Designing an antibody Fv against inorganic pyrophosphatase

The target is inorganic pyrophosphatase, an enzyme that splits pyrophosphate into phosphate, and the binder is an antibody Fv. Every structure and effect described here comes from computer prediction, not measurement.

Target sequence: MENLFWSRLDQLIASSEIIIDRPKGSRHPRYPDFTYPLDYGYLTGTTTVDGHGVDVWQGSVEHRRLTAIACTVDIEKKDAEIKLIIGCTEEDIGIIEDFHNGPFQSAIIIRRE

Starting design: VH: EVQLLESGGGLVQPGGSLRLSCAASGFSISASRLSWVRQAPGKGLEWVSAIWVAIDSTYYADSVKGRFTISRDNSKNTLYLQMNSLRAEDTAVYYCAKGLWRFAYWGQGTLVTVSS VL: DIQMTQSPSSLSASVGDRVTITCRASQSISLFLNWYQQKPGKAPKLLIYAADILQSGVPSRFSGSGSGTDFTLTISSLQPEDFATYYCQQTFSMSRYTFGQGTKVEIK

The predicted pose of the binder on its target:
Amino acid sequence: MENLFWSRLDQLIASSEIIIDRPKGSRHPRYPDFTYPLDYGYLTGTTTVDGHGVDVWQGSVEHRRLTAIACTVDIEKKDAEIKLIIGCTEEDIGIIEDFHNGPFQSAIIIRRE
Amino acid sequence: EVQLLESGGGLVQPGGSLRLSCAASGFSISASRLSWVRQAPGKGLEWVSAIWVAIDSTYYADSVKGRFTISRDNSKNTLYLQMNSLRAEDTAVYYCAKGLWRFAYWGQGTLVTVSS
Amino acid sequence: DIQMTQSPSSLSASVGDRVTITCRASQSISLFLNWYQQKPGKAPKLLIYAADILQSGVPSRFSGSGSGTDFTLTISSLQPEDFATYYCQQTFSMSRYTFGQGTKVEIK
């Protein structure tokens, strides 16, 4: 039923705080006229390969349940990361997938079940 | 599979109005960025307008701003282009296209003729 | 707007020829450059995105290169079905996507 991977992510989220530093509609710092399509931020007290916290997409659903992850590969940064997908509908997940499949980055979505 | 089907083209007098539709299937327009792209007879492609439904943002080329309005009906999974104050130079085939970083899916187009 | 200028406007070539089309942006667009093929009476078809990535189902004789302001589409061995008009497009400025004016490839 529930894979330990997902329950470990739940534990990480529970021991952290989500900080939204790129609210929905805010402008992207590098791409002109591009805006974030959903709330984007990170988990406090966590670290990724580049030294920043684990990234989080926060969707439109009132509950803040972890429903998926985006597994990204960035050929400019030469890194691979996971992004947590919290409180997202299937439509929200589609938006996230499109966002992460640009010129420098590719992603697959792994849904929780 | 993703499909886009334009309709509503026709013959209209200068100064007239016309509403184009793009019926989408195989994906939700709510999760998508959709564009109108036009092509005048014998000419190149011109991007006209886009909507990013997720954030309710609309965008327009200068040539149509103030005259054209892009909109959608999520329940019908349909994109619209309301064209007002039409001019002879608006004569073109109008395509509906799907994509954020690239337009991988296009409709077949609908012809709008504005006779002077 | 970011202006996209293609060169040449048209060219004549024979089956088997190597064809090169260039696209120049009025400012840097990084890798945000796509190539489309369009045949008369048909919708455009995506060939290449992100400057050099081949769209699924597109033959390997098509290739792209470049970054910044100067980009190239190459057809290594022109086939009869490749006689068409080719367009570049920038998606760097997402409020104002723009296309090049097109390059018509004709039978010599």

Numbering runs sequentially along each chain, without a standard antibody scheme. Binder residues are labelled heavy-chain or light-chain, and all others belong to the target.

The starting design sits across two target loops and a helix. Heavy-chain CDR-H1 meets Glu91 on the helix, while CDR-H2 touches Lys24, Pro37 and Ile95. CDR-H3 lies against Phe34, Asp98 and the loop from Asn101 to Pro103. The light chain covers Tyr31, Asp33, Phe34, Pro103 and Phe104. This design is the current lead as we begin.

Variant 1. The replacements are heavy-chain Ala54Leu and Leu100Phe with light-chain Leu31Met and Phe32Gln. Heavy-chain Ala54 touches target Ile95 and hydrogen-bonds through its backbone to Lys24, and heavy-chain Leu100 rests on Asp98. Both light-chain residues touch Phe104, and light-chain Phe32 also meets Tyr31 and Pro103. Can this set be regarded as beneficial? Result: No, it is predicted to be highly detrimental. The variant finds no reliable placement on the target. Trading an aromatic ring for a polar amide may contribute, but the four effects cannot be separated.

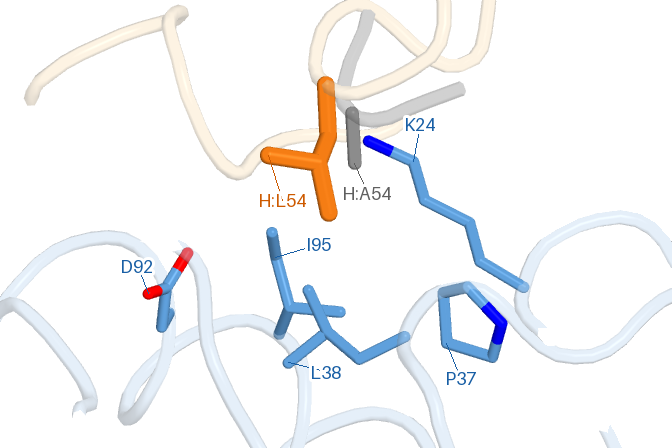
Heavy-chain Ala54Leu is overlaid on the earlier pose near target Lys24, Pro37 and Ile95, with the old side chain gray, the new one orange and target residues blue. Dashes in these pictures mark polar contacts in a single prediction; the text counts only contacts that most of the models share.

Variant 2. Heavy-chain Arg102Trp comes with light-chain Leu31Ile and Ser93Lys. The arginine hydrogen-bonds to the backbone of target Asn101, the leucine touches Phe104, and the serine hydrogen-bonds to Asp33. If these were the only differences from the current lead, would binding remain the same? Result: No, it is predicted to increase, and all three carry forward. The tryptophan lies on Gly102 and Pro103, the isoleucine reaches both Pro103 and Phe104, and the lysine rests against Asp33. Covering more of the nonpolar surface around Pro103 plausibly outweighs the lost hydrogen bonds, though the credit belongs to the set.

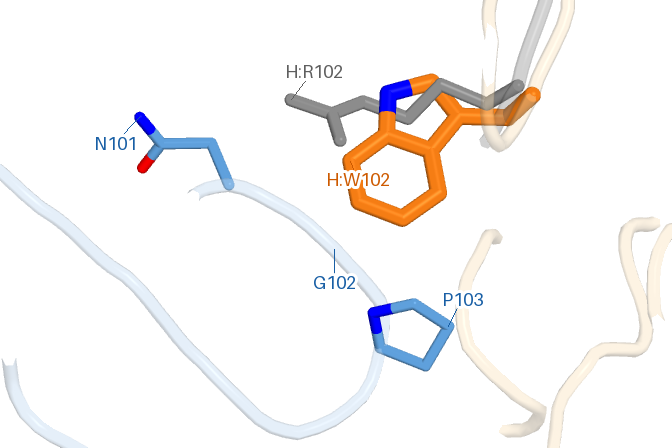
Heavy-chain Arg102Trp is shown with target Asn101, Gly102 and Pro103.

Variant 3. Next come heavy-chain Ser28Arg, Trp52Asn and Trp101Thr with light-chain Ile31Trp. The serine hydrogen-bonds to target Glu91, heavy-chain Trp52 touches Phe34 and Pro37, and the isoleucine covers Pro103 and Phe104. Heavy-chain Trp101 spans Phe34, Gly102 and Pro103 and hydrogen-bonds to the Asp98 backbone. Can you tell whether these replacements damage the interface? Result: Yes, predicted binding suffers badly. No dependable pose emerges. Removing two large rings probably strips away much of the packing, although any of the four could contribute.

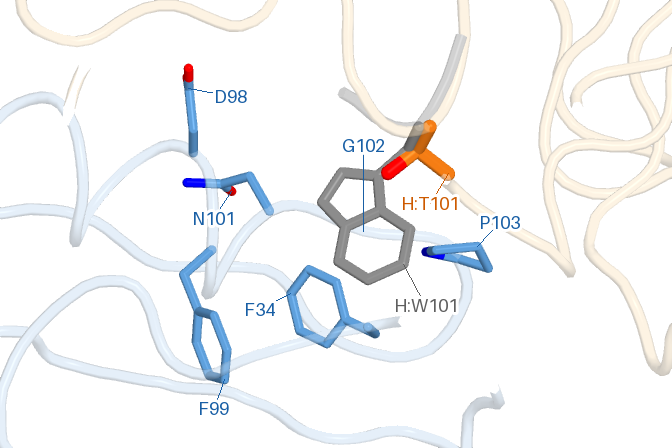
Heavy-chain Trp101Thr is overlaid on the earlier pose among target Phe34, Asp98, Gly102 and Pro103.

Variant 4. Heavy-chain Ala54Arg alters the small CDR-H2 residue that touches target Ile95 and makes a backbone hydrogen bond to Lys24. Is its effect on affinity enhancing, neutral or detrimental? Result: Detrimental, according to the prediction. The arginine keeps Ile95 and forms a salt bridge with Asp92, but it loses the hydrogen bond and brings positive charge close to Lys24. Heavy-chain Leu100 also leaves Asp98. The new salt bridge apparently cannot repay these costs.

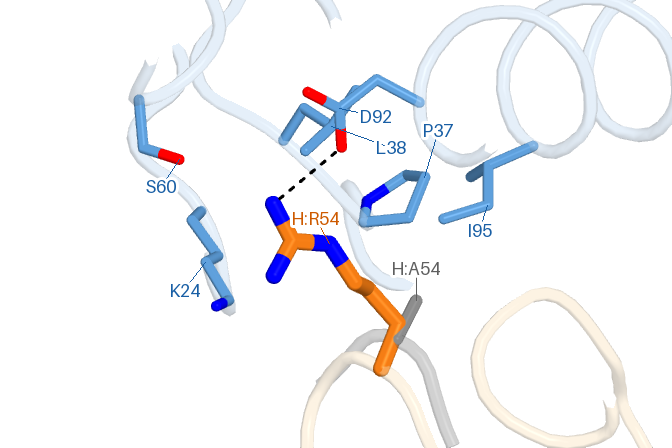
Heavy-chain Ala54Arg is shown with target Lys24, Asp92 and Ile95.

Variant 5. Consider light-chain Ile31Pro, Phe92Leu and Ser95Gly. The isoleucine touches target Pro103 and Phe104, the phenylalanine touches Tyr31, and the serine hydrogen-bonds to Asp33. Do they raise, lower or preserve binding? Result: They sharply lower predicted binding. The model cannot place this variant with confidence. Proline restricts a backbone and glycine loosens it, so altered loop shapes may compound the loss of side-chain contacts.

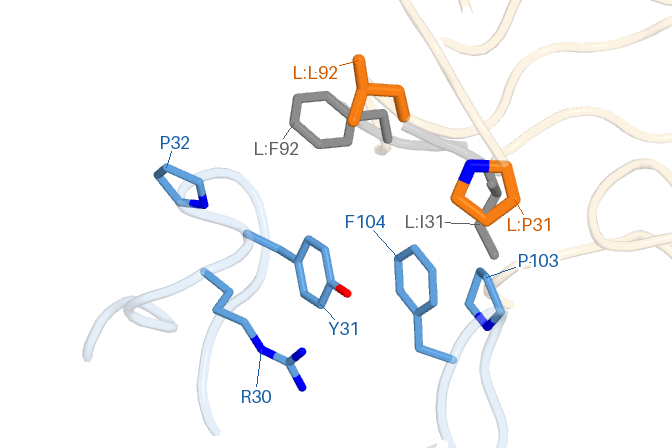
Light-chain Ile31Pro and Phe92Leu are shown with target Tyr31, Pro32, Pro103 and Phe104.

Variant 6. Light-chain Ile31Phe puts a ring in place of the branched side chain touching target Pro103 and Phe104. Does binding rise? Result: No, it is predicted to fall steeply. The ring keeps Phe104 but misses Pro103. Elsewhere, light-chain Phe92 loses Tyr31 and the heavy-chain contacts along the helix shift. This suggests that the bulkier side chain fits poorly and disturbs how the whole Fv sits.

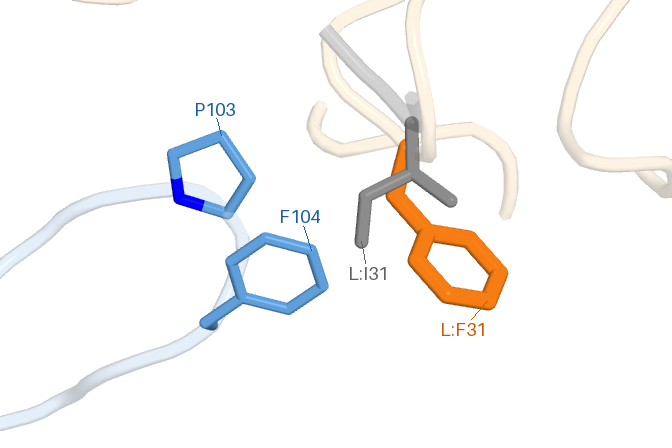
Light-chain Ile31Phe is shown with target Pro103 and Phe104.

Variant 7. Light-chain Ser30Leu changes a CDR-L1 residue that only grazes target Phe104. Can it be regarded as beneficial for engaging the target? Result: Yes, it is predicted to be beneficial, and it joins the current lead. Leucine packs against Phe104 with no other contact changes. Its longer, nonpolar side chain probably covers ring surface that serine leaves exposed.

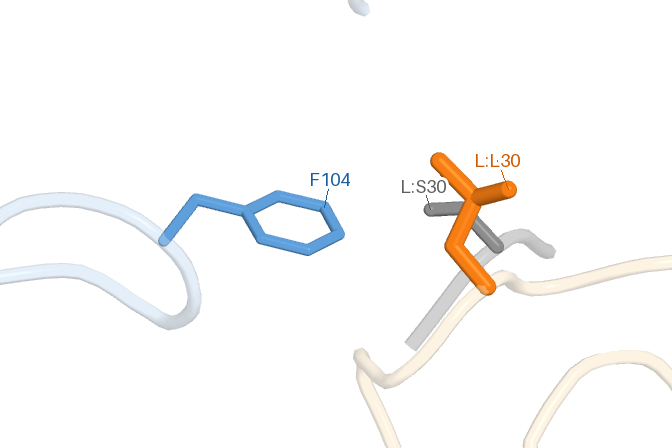
Light-chain Ser30Leu is shown with target Phe104.

Variant 8. Light-chain Ser95Lys replaces a CDR-L3 serine that sits against target Asp33 and hydrogen-bonds to it. With only this difference, would binding remain the same? Result: No, it is expected to decrease. The new lysine loses Asp33 and approaches the like-charged Arg27, although light-chain Lys93 gains a salt bridge to Asp33. A short hydrogen-bond donor seems to suit this spot better than a long, positive side chain.

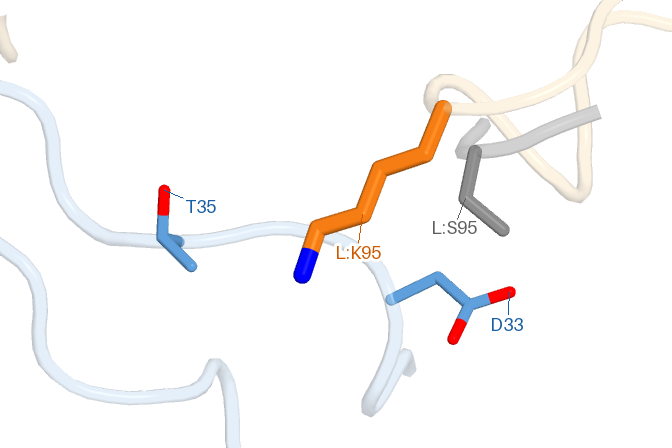
Light-chain Ser95Lys is shown with target Asp33 and Thr35.

Variant 9. Heavy-chain Ser28Val, Ala54Leu and Tyr59Trp accompany light-chain Leu30Ile. The serine hydrogen-bonds to target Glu91, the alanine engages Lys24 and Ile95, the tyrosine brushes Asp33, and the leucine touches Phe104. Would you say these replacements damage the interface? Result: Yes, modelled binding suffers greatly. Neither the valine nor the tryptophan holds a lasting contact. Heavy-chain Leu54 keeps the alanine's partners and adds Leu38, while the isoleucine retains Phe104. These modest changes do not explain so large a drop.

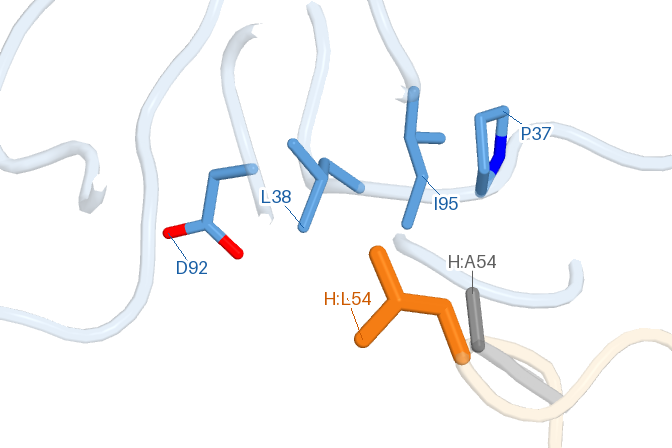
Heavy-chain Ala54Leu is shown with target Pro37, Leu38, Asp92 and Ile95.

Variant 10. Heavy-chain Trp52Tyr changes the CDR-H2 ring that now touches target Phe34, Thr35 and Pro37. Would you classify its effect on affinity as enhancing, neutral or detrimental? Result: Neutral in the prediction, so the current lead stays as it is. Tyrosine keeps only Pro37, which suggests that the other two contacts add little here.

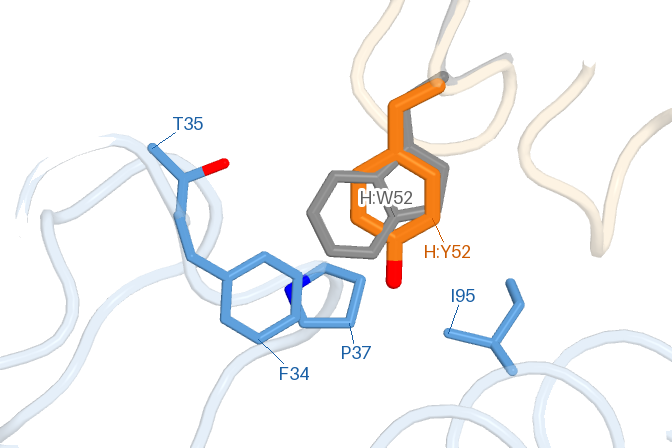
Heavy-chain Trp52Tyr is shown with target Phe34, Thr35 and Pro37.

Variant 11. Consider heavy-chain Ser28Arg and Trp52Tyr with light-chain Met94Gln and Tyr97Trp. The serine hydrogen-bonds to target Glu91, and heavy-chain Trp52 touches Phe34, Thr35 and Pro37. The methionine rests on Phe34, while light-chain Tyr97 has no stable contact. Do they raise, lower or preserve binding? Result: They raise predicted binding, and all four carry forward. The glutamine touches Asp33 and Phe34 and forms a backbone-to-backbone hydrogen bond with Pro32, and heavy-chain Trp101 gains Phe99. The arginine only skims Glu91, the new tyrosine keeps Pro37, and light-chain Trp97 still has no steady partner. A closer CDR-L3 fit is a plausible cause, but no variant isolates it.

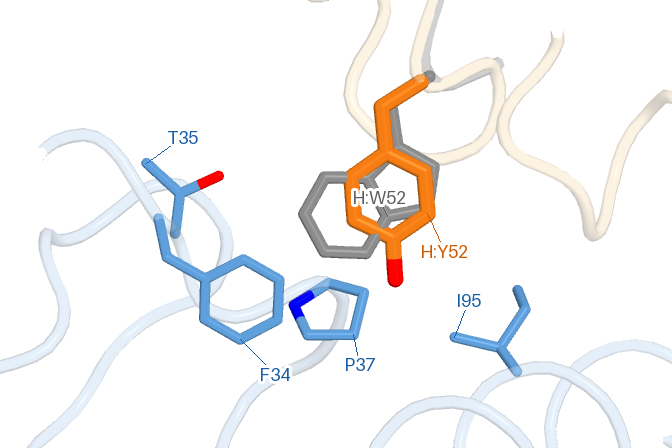
Heavy-chain Trp52Tyr is drawn beside target Phe34, Thr35, Pro37 and Ile95.

Variant 12. Heavy-chain Tyr52Phe and Ile55Asp join light-chain Lys93Ser. The tyrosine touches target Pro37, the isoleucine touches Lys24 and Pro37, and the lysine lies against Asp33. Does binding rise after these replacements? Result: No, computed binding falls. Both new heavy-chain residues lose steady contact, and the serine only brushes Pro32 and Asp33. The aspartate forms no salt bridge with Lys24, so lost packing may go uncompensated, though the blame cannot be assigned to one replacement.

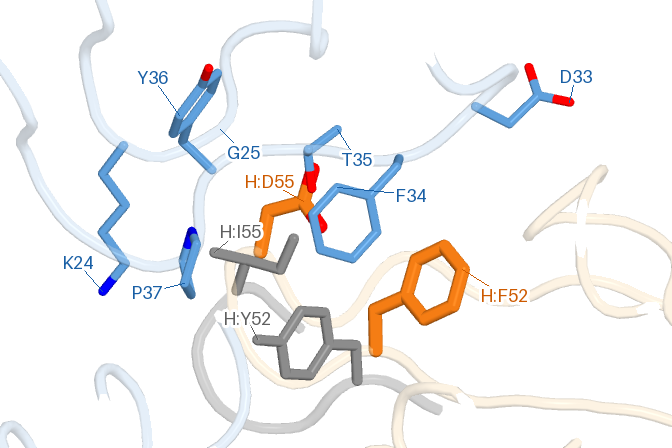
Heavy-chain Tyr52Phe and Ile55Asp are shown with target Lys24, Phe34, Thr35 and Pro37.

Variant 13. The replacements are light-chain Phe32Leu, Ala50Ser and Lys93Ala. The phenylalanine spans target Tyr31, Pro103 and Phe104, the alanine touches Pro103, and the lysine meets Asp33. Can they be regarded as beneficial? Result: No, they are predicted to be strongly detrimental. The leucine misses Phe104, the serine only grazes Gly102 and Pro103, and the new alanine loses Asp33. Heavy-chain Trp102 also parts from Pro103. Together the replacements probably loosen the nonpolar cluster around that proline.

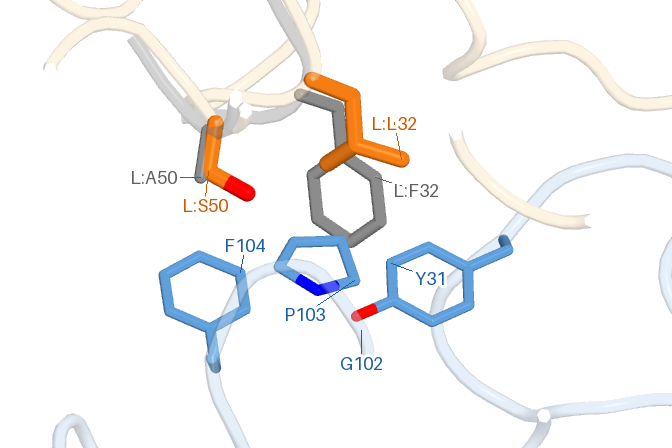
Light-chain Phe32Leu and Ala50Ser are shown with target Tyr31, Gly102, Pro103 and Phe104.

Variant 14. Light-chain Phe32Ile alone replaces the ring that bridges target Tyr31, Pro103 and Phe104. If this were the only difference, would binding remain the same? Result: No, the model expects a decrease. Isoleucine keeps Tyr31 and Pro103 but not Phe104. Light-chain Ile31 loses Pro103, and heavy-chain Trp101 gains Tyr31 while giving up Phe99 and its Asp98 hydrogen bond. The ring seems both to supply reach and to hold its neighbours in position.

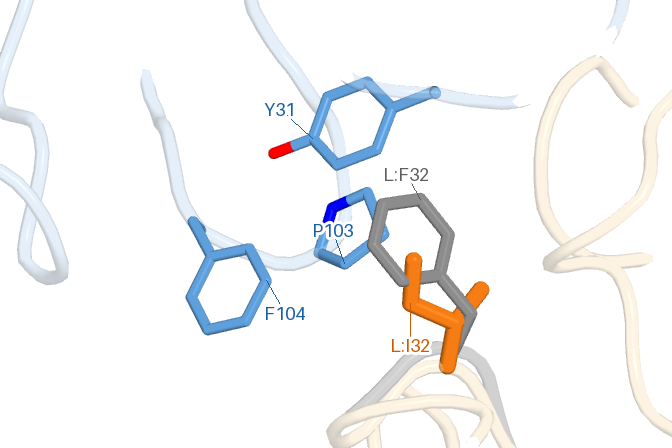
Light-chain Phe32Ile is shown with target Tyr31, Pro103 and Phe104.

Variant 15. Heavy-chain Trp102Val changes the CDR-H3 residue lying on target Gly102 and Pro103. Can you tell whether it damages the interface? Result: Yes, predicted binding suffers severely. Valine makes no lasting contact, and heavy-chain Trp101 loses Phe99. Glycine leaves its backbone exposed, and a broad ring can probably cover that surface and the adjoining proline where a short side chain cannot.

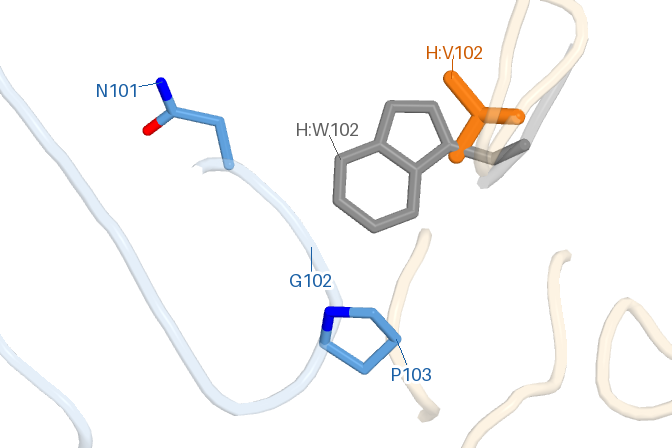
Heavy-chain Trp102Val is shown with target Asn101, Gly102 and Pro103.

Variant 16. Here the replacements are heavy-chain Tyr52Leu, Ala54Tyr and Trp101His. The tyrosine touches target Pro37, and the alanine engages Lys24 and Ile95. The tryptophan contacts Phe34, Phe99, Gly102 and Pro103 and hydrogen-bonds to the Asp98 backbone. Is the effect on affinity enhancing, neutral or detrimental? Result: Detrimental, as modelled. The leucine loses Pro37, and the new tyrosine trades Ile95 for Pro37. Histidine keeps most of the tryptophan's contacts but exchanges packing on Phe99 for a hydrogen bond to that residue's backbone. Reduced nonpolar contact across the set is a possible cause.

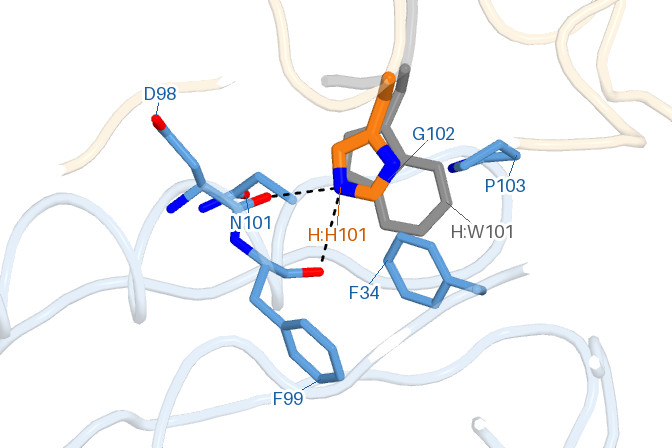
Heavy-chain Trp101His is shown with target Phe34, Asp98, Phe99, Gly102 and Pro103.

Variant 17. Consider light-chain Ile31Met, at the position touching target Pro103 and Phe104. Does it raise, lower or preserve binding? Result: It lowers predicted binding. Methionine keeps only Phe104, and heavy-chain Trp101 loses Phe99. Leucine and phenylalanine also miss Pro103 from here, so isoleucine's branch close to the backbone may be what lets it reach both partners.

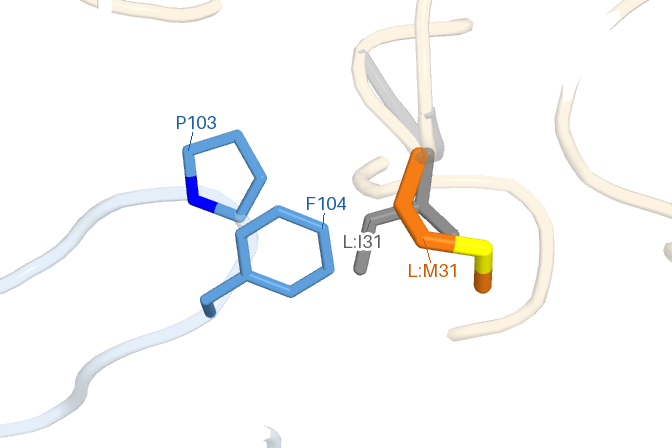
Light-chain Ile31Met is shown with target Pro103 and Phe104.

The best design overall is variant 11, which has a confidently modelled interface and is predicted to bind far better than the start. It carries heavy-chain Ser28Arg, Trp52Tyr and Arg102Trp, and light-chain Ser30Leu, Leu31Ile, Ser93Lys, Met94Gln and Tyr97Trp.

Final design: VH: EVQLLESGGGLVQPGGSLRLSCAASGFRISASRLSWVRQAPGKGLEWVSAIYVAIDSTYYADSVKGRFTISRDNSKNTLYLQMNSLRAEDTAVYYCAKGLWWFAYWGQGTLVTVSS VL: DIQMTQSPSSLSASVGDRVTITCRASQSILIFLNWYQQKPGKAPKLLIYAADILQSGVPSRFSGSGSGTDFTLTISSLQPEDFATYYCQQTFKQSRWTFGQGTKVEIK

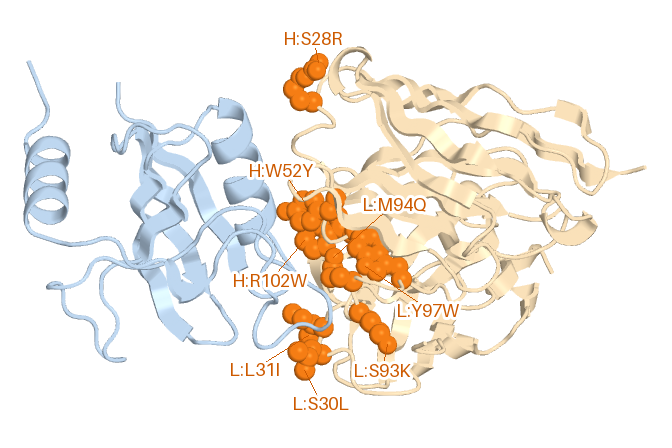
The whole final complex is shown with the target pale blue, the binder pale orange and side chains that differ from the start as orange spheres.

What does this target want from a binder? Above all, the predictions favor close nonpolar packing on target Gly102, Pro103 and Phe104. That means a broad ring at heavy-chain 102, leucine at light-chain 30, isoleucine at light-chain 31 and phenylalanine at light-chain 32. Heavy-chain Trp101 links this patch to Phe34 and the helix, although it is never replaced alone.

At target Pro32 and Asp33, the predictions favor polar partners: serine at light-chain 95 and, with less direct evidence, lysine at 93 and glutamine at 94. Around target Lys24, Pro37 and Ile95, they favor tryptophan or tyrosine at heavy-chain 52, a small alanine at 54 and, tentatively, isoleucine at 55. They argue against placing positive charge near target Lys24 or Arg27, shrinking the rings at heavy-chain 102 or light-chain 32, and using side chains at light-chain 31 that give up Pro103.